# Single-residue swaps in a nanobody against a bacterial ubiquitin-like domain

The target is a bacterial protein containing a ubiquitin-like domain, and the sequence used may cover only that domain. The site spans a helix, a short strand and neighbouring loops. The binder is a 122-residue nanobody, numbered sequentially along its chain rather than by an antibody scheme.

Target sequence: MRNIEPLDITATDVTGQNVVNVNALDREMTVRELLESLVPRMRLPPMGNGGRPLTYQARLEREGRHLHSSEVVGEALQTSDRIMLQPTIEAGGC

Starting nanobody: QVQLQESGGGLVQAGGSLRLSCAASGTLSSVDFAGWYRQAPGKERELVAGIDKFGVKEYADSVKGRFTISRDNAKNTVYLQMNSLKPEDTAVYYCAVEKYKGGNYLNPEDYWGQGTQVTVSS

Folding the sequences together gives this model.
């Protein structure tokens, strides 16, 4: 369903040099789906050192927190929000 | 192979509207990204609007709020609705699509149309 209040956000990489302006984002999309779209669009490296696959997370600037992949974008984001895509930092095992 | 054919360009007065169409010879559901680019004389080609296979859209700041990209996979066509046109929108507009062969988005296969002229008179 189309909302009359479009959800527009800005996505950047860690360098700030790659900027994607996302417009009229589907509010029912998950953060996971959004990242699956943005990582290729920003040409972010799929592999880290030693050829390990990288996983990316979005940092929401307004709240100073990382978004969980299962969050729904219409619930987590507001128009004019900025997110930064960065490799997931593994703090050790679980 | 994807072949692209643009249409809908032409001469329009400032404040007017045009709808560009990009018909693809292959199925659009198989492409990962589709976009409209423009190039004015003496300037580099720039992305105007894009839409990917997830429906996520992107617009250049200069056209945000005036242009709308859409995709109709049943018709294998990508559209650019251009409203409130300004003389600075004058350019050759190109449709392009990307395919990520084997998921390799760092070296996508690119397919380009021949371009359609848009001229906005004051």
């Amino acid at each position: 369903m189309r909302n009359i209040e479009p959800l527009d956000i800005t996505a950047t990489d860690v360098t700030g040099q790659n900027v994607v302006n996302v417009n009229a984002l589907d509010r029912e999309m998950t953060v996971r789906e959004l990242l699956e779209s943005l990582v290729p669009r920003m040409r972010l490296p799929p592999m880290g050192n030693g050829g390990r696959p990288l996983t990316y997370q979005a940092r929401l600037e307004r709240e100073g927190r990382h978004l969980h992949s299962s969050e729904v974008v219409g619930e987590a984001l507001q128009t004019s929000d900025r997110i930064m895509l960065q490799p997931t930092i593994e703090a050790g095992g679980c | 192979q994807v072949q692209l054919q643009e249409s809908g360009g032409g001469l329009v007065q400032a404040g007017g509207s045009l709808r560009l169409s990009c018909a693809a010879s292959g199925t659009l559901s198989s492409v990962d990204f589709a976009g409209w680019y423009r190039q004015a004389p003496g300037k580099e080609r720039e992305l105007v609007a894009g839409i990917d296979k997830f429906g996520v859209k992107e617009y250049a700041d200069s056209v945000k709020g005036r242009f709308t990209i859409s995709r109709d996979n049943a018709k294998n066509t990508v559209y650019l609705q251009m409203n409130s046109l300004k003389p600075e929108d004058t350019a050759v507009y190109y449709c392009a699509v990307e395919k990520y062969k084997g998921g390799n988005y760092l070296n996508p296969e690119d397919y380009w149309g021949q371009g359609t002229q848009v001229t906005v008179s004051s």

Every structure, and every verdict on whether a change helps or harms binding, comes from computation rather than measurement. Each variant makes one swap in the working design, the best binder up to that point, and is compared with it.

## 1. Glu98Trp

Carrying Glu98Trp, the binder is predicted to attach far less firmly. Glu98, in CDR3, forms a salt bridge with target Arg43, whereas the neutral, bulky tryptophan finds no lasting contact. Binder Phe33 also loses its contact with target Arg41, so the disturbance appears to reach both arginines.

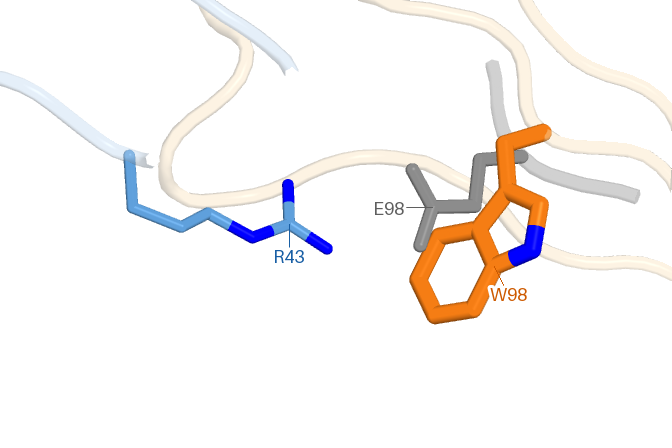
Glu98Trp near target Arg43, with the old side chain in gray, the new one in orange and target residues in blue. Dashes in these pictures mark polar contacts in a single prediction; the discussion ignores those that don't recur across predictions.

## 2. Asp52Glu

With Asp52Glu, the modelled complex appears much less stable. Asp52, in CDR2, hydrogen-bonds to target Ser37 and rests against target Arg41. Glutamate keeps the hydrogen bond but leans on Ser37 instead of Arg41. Since the charge is unchanged, the extra methylene probably fits poorly.

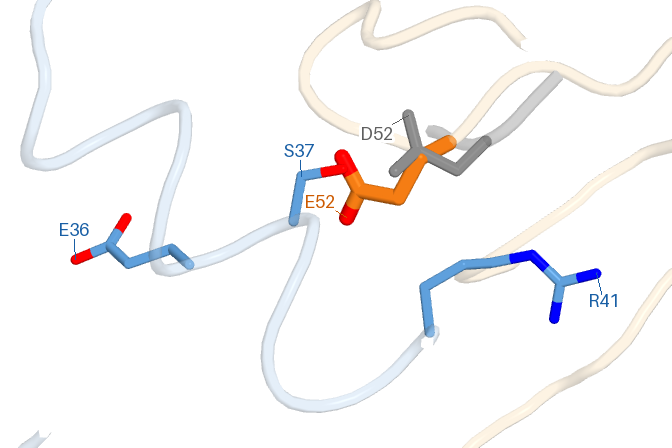
Asp52Glu with target Glu36, Ser37 and Arg41.

## 3. Tyr105Ile

Against the working design, Tyr105Ile loses heavily on predicted affinity. Tyr105, in CDR3, lies against target Pro40, Arg43, Leu44 and Pro46 and hydrogen-bonds to the Leu44 backbone. The variant cannot be placed reliably on the target. Isoleucine is hydrophobic but lacks the broad ring and hydroxyl that likely suit this proline-rich stretch.

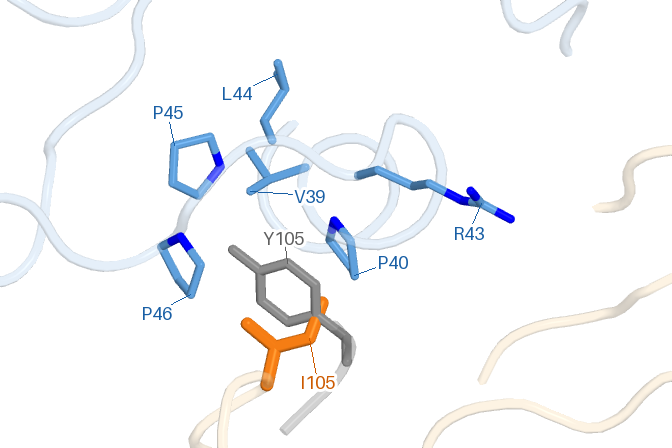
Tyr105Ile with target Val39, Pro40 and Arg43 through Pro46.

## 4. Phe54Asp

The Phe54Asp binder is expected to hold the target far more weakly. Phe54, in CDR2, covers Glu36 and Ser37 on the target helix, while the variant yields no trustworthy binding geometry. Aspartate offers less surface and would bring a negative charge near target Glu33 and Glu36, which plausibly repel it.

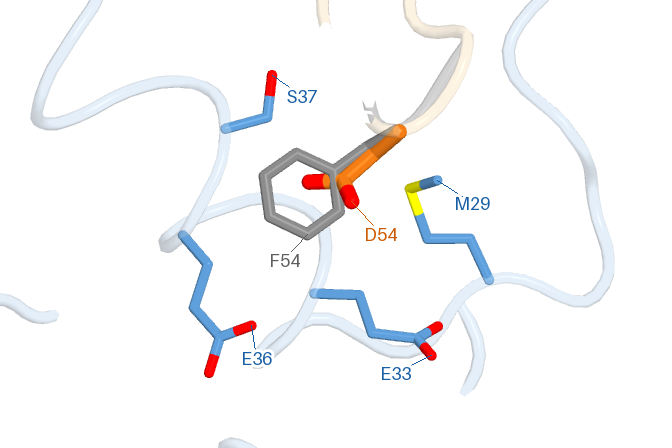
Phe54Asp overlaid on the earlier pose, with target Met29, Glu33, Glu36 and Ser37.

## 5. Glu58Lys

Glu58Lys gives a complex computed to be much less stable. Glu58, in CDR2, rests on target Val20, and with lysine the binder's placement becomes uncertain. Losing that contact alone explains little, but a charge reversal near target Arg41 is probably unfavorable.

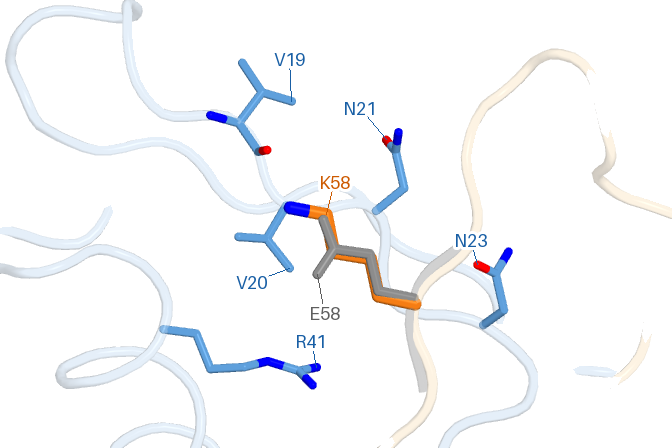
Glu58Lys overlaid on the earlier pose, with target Val19, Val20, Asn21, Asn23 and Arg41.

## 6. Ile51Leu

The Ile51Leu variant roughly ties with the working design on predicted affinity. Neither residue at this CDR2 position touches the target consistently, so exchanging similar hydrophobic side chains seems to matter little. The swap is not retained.

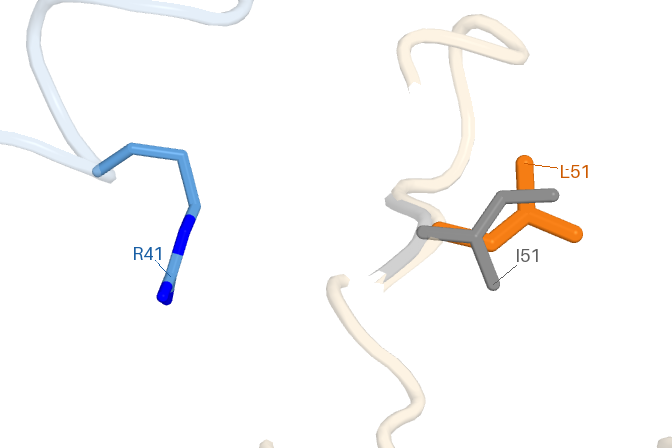
Ile51Leu with target Arg41.

## 7. Gly50Arg

Carrying Gly50Arg, the binder is predicted to attach less firmly. Gly50, in CDR2, only grazes target Arg41, whereas arginine puts a second positive charge close to it. Binder Val56 gains contact with Arg41, but repulsion apparently outweighs this.

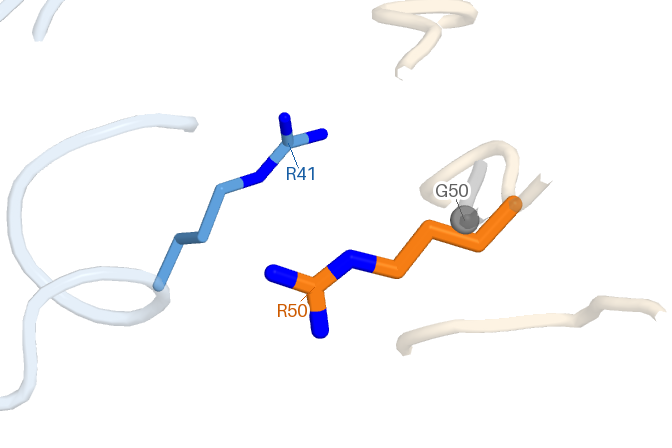
Gly50Arg beside target Arg41.

## 8. Leu106Gly

With Leu106Gly, the modelled complex appears far less stable. Leu106, in CDR3, sits against target Arg43 and Pro46, and glycine maintains neither contact. Binder Tyr105 also loses its packing against target Arg43 and Leu44 and its hydrogen bond to the Leu44 backbone. Leucine therefore seems to brace its neighbour as well as cover the target.

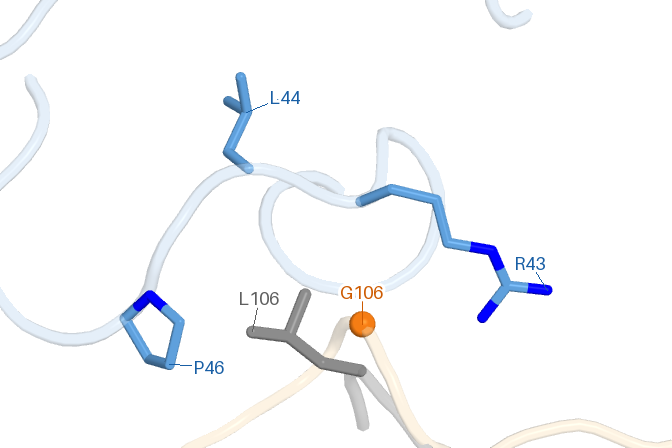
Leu106Gly with target Arg43, Leu44 and Pro46.

## 9. Phe54Arg

Against the working design, Phe54Arg wins on predicted affinity. Where phenylalanine covers target Glu36 and Ser37, arginine lies along target Glu33 and Glu36 and forms a salt bridge with Glu36. Together with the aspartate result, this suggests that the acidic patch favors a long, positive side chain. This variant becomes the working design.

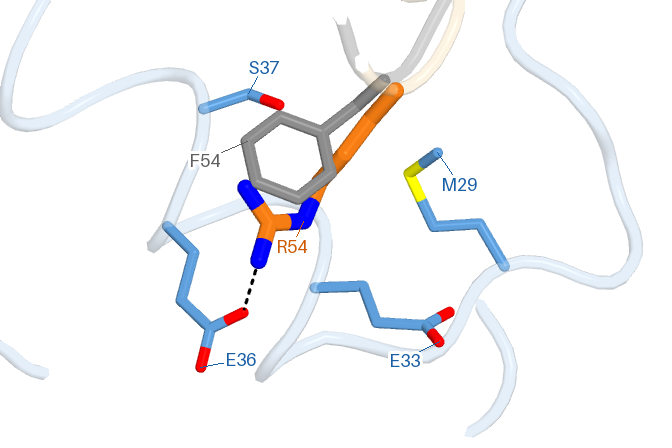
Phe54Arg with target Met29, Glu33, Glu36 and Ser37.

## 10. Tyr100Trp

The Tyr100Trp binder is expected to attach much less firmly. Tyr100, in CDR3, rests on target Pro40, and no dependable arrangement emerges with tryptophan. Both rings can pair well with proline, so the cause is unclear, though the larger indole may not fit.

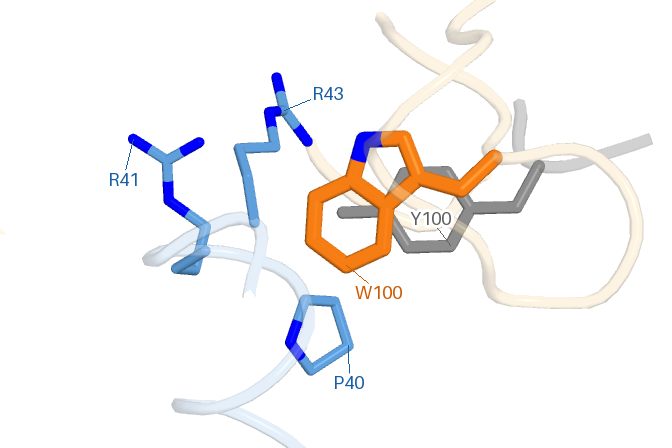
Tyr100Trp overlaid on the earlier pose, with target Pro40, Arg41 and Arg43.

## 11. Glu98Val

Glu98Val makes the computed complex far less stable. Valine cannot form the salt bridge that glutamate makes with target Arg43, and the binder has no well-defined position. Since both large and small hydrophobic replacements fare badly, the missing charge is the likely common cause.

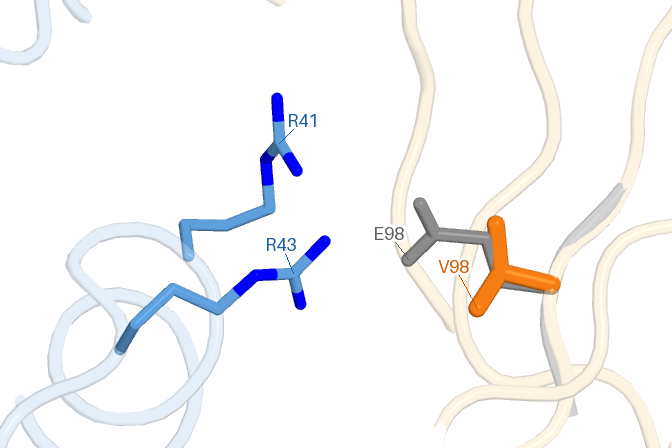
Glu98Val overlaid on the earlier pose, with target Arg41 and Arg43.

## 12. Lys57Trp

The Lys57Trp variant falls far behind on predicted affinity. Lys57, in CDR2, makes a backbone-to-backbone hydrogen bond with target Asn23. Tryptophan preserves it and adds contacts with target Val22, Ser37 and Leu38. However, binder Val56 loses contact with Val22, and binder Tyr105 loses a backbone hydrogen bond to target Arg43. The ring may gain its contacts by unsettling the surrounding fit.

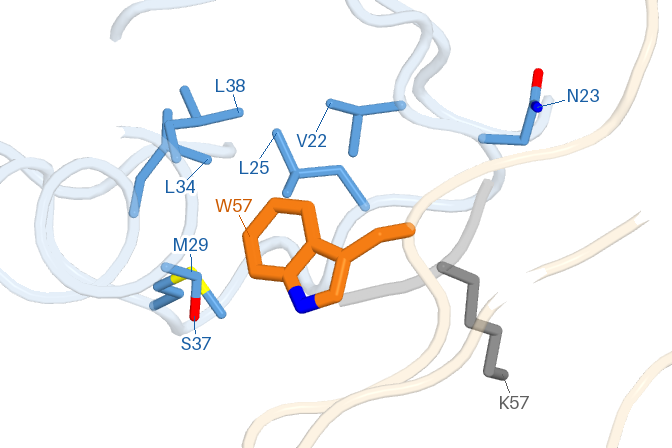
Lys57Trp with target residues including Val22, Asn23, Ser37 and Leu38.

## 13. Glu58Asp

Carrying Glu58Asp, the binder is predicted to attach far less firmly. In the current working design, Glu58 both touches target Val20 and forms a salt bridge with target Arg41. Aspartate keeps only the salt bridge, and the binder shifts on the target. Read alongside the lysine variant, this suggests that both length and negative charge matter.

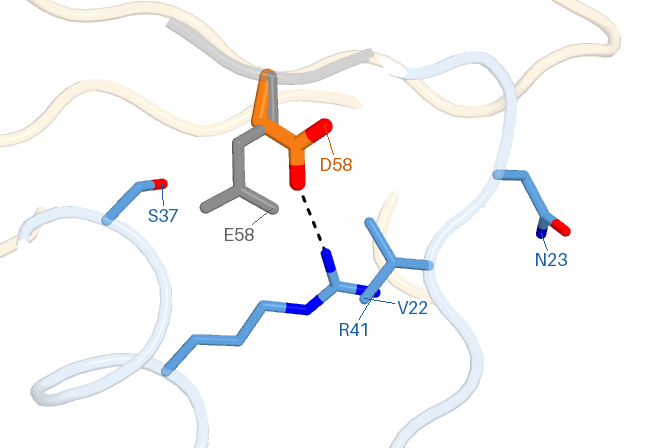
Glu58Asp with the old binder overlaid on the new pose, showing target Val22, Asn23, Ser37 and Arg41.

## 14. Tyr105Asp

With Tyr105Asp, the modelled complex appears much less stable. Tyr105 now contacts target Val39, Pro40, Arg43, Leu44 and Pro46, with hydrogen bonds involving backbone atoms at Arg43 and Leu44. The aspartate variant has no convincing placement, despite the opposite charge of Arg43. As with isoleucine, the loss of the broad aromatic ring is the probable reason.

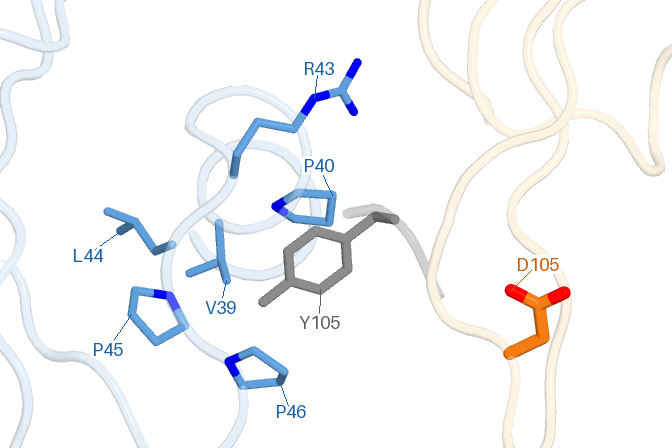
Tyr105Asp overlaid on the earlier pose, with target Val39, Pro40 and Arg43 through Pro46.

## 15. Tyr59Gln

Against the working design, Tyr59Gln comes out ahead on predicted affinity. Tyr59, in CDR2, touches target Asn23 and makes a backbone hydrogen bond to it. Glutamine still touches Asn23 but instead bonds backbone to backbone with target Asn21. Binder Glu98 gains a salt bridge with target Arg41, while binder Val56 loses contact with target Val22. The slimmer polar side chain may let CDR2 settle better along the target strand. The swap joins Phe54Arg in the working design.

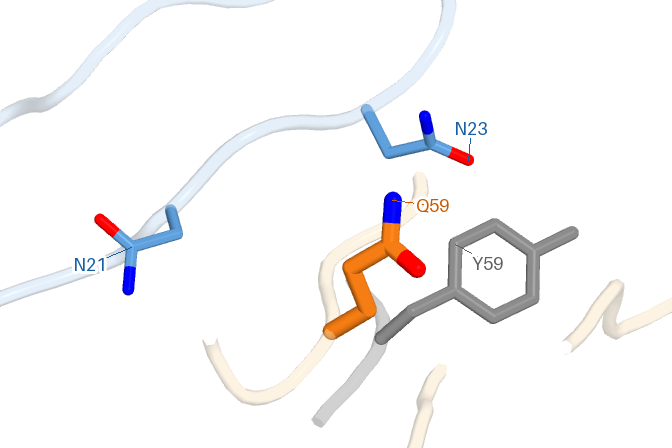
Tyr59Gln with target Asn21 and Asn23.

## 16. Asp52Asn

The Asp52Asn binder is expected to hold the target far more weakly. Asp52 hydrogen-bonds to target Ser37, but with the similarly sized, neutral asparagine, no reliable complex emerges. Given the glutamate result, this position appears to need both a short side chain and a negative charge.

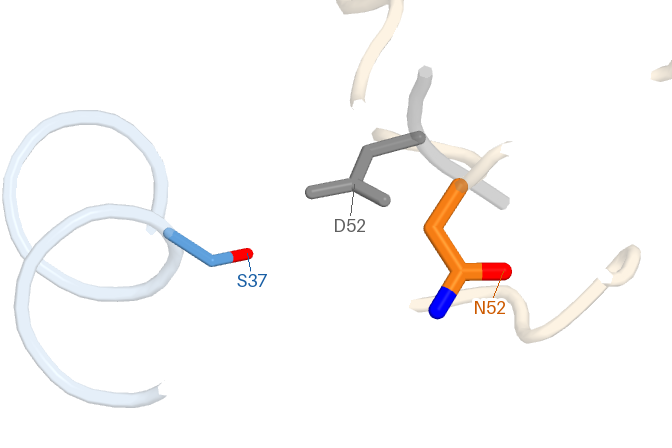
Asp52Asn with target Ser37.

## The resulting design and the target's preferences

The best design overall carries Phe54Arg and Tyr59Gln. It is predicted to bind far better than the starting nanobody, and its interface is modelled with confidence.

Final nanobody: QVQLQESGGGLVQAGGSLRLSCAASGTLSSVDFAGWYRQAPGKERELVAGIDKRGVKEQADSVKGRFTISRDNAKNTVYLQMNSLKPEDTAVYYCAVEKYKGGNYLNPEDYWGQGTQVTVSS

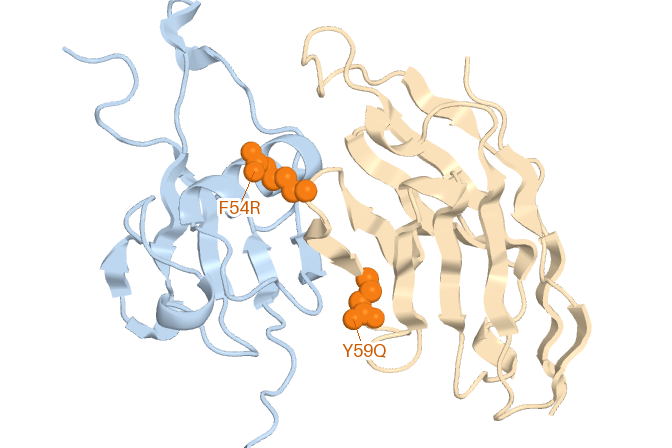
The final complex, with the target in pale blue, the binder in pale orange and the changed side chains as orange spheres.

The predictions favor matching charges patch by patch. Binder Arg54 suits the acidic helix face at target Glu33 and Glu36. Binder Glu58 pairs with target Arg41, and binder Glu98 with both Arg41 and Arg43. Reach also counts, with the longer glutamate preferred at binder position 58 and the shorter aspartate at 52, where it bonds to target Ser37.

On the target's proline-rich stretch, the models favor tyrosines at binder positions 100 and 105, supported by Leu106. Around the target strand, they favor backbone pairing of binder Lys57 with target Asn23 and of binder Gln59 with target Asn21.

The predictions argue against positive charge at binder positions 50 and 58, negative charge at 54, neutral residues at 52 and 98, and smaller side chains at 105 and 106. Tryptophan is disfavored at binder positions 57, 98 and 100, even where it adds contacts.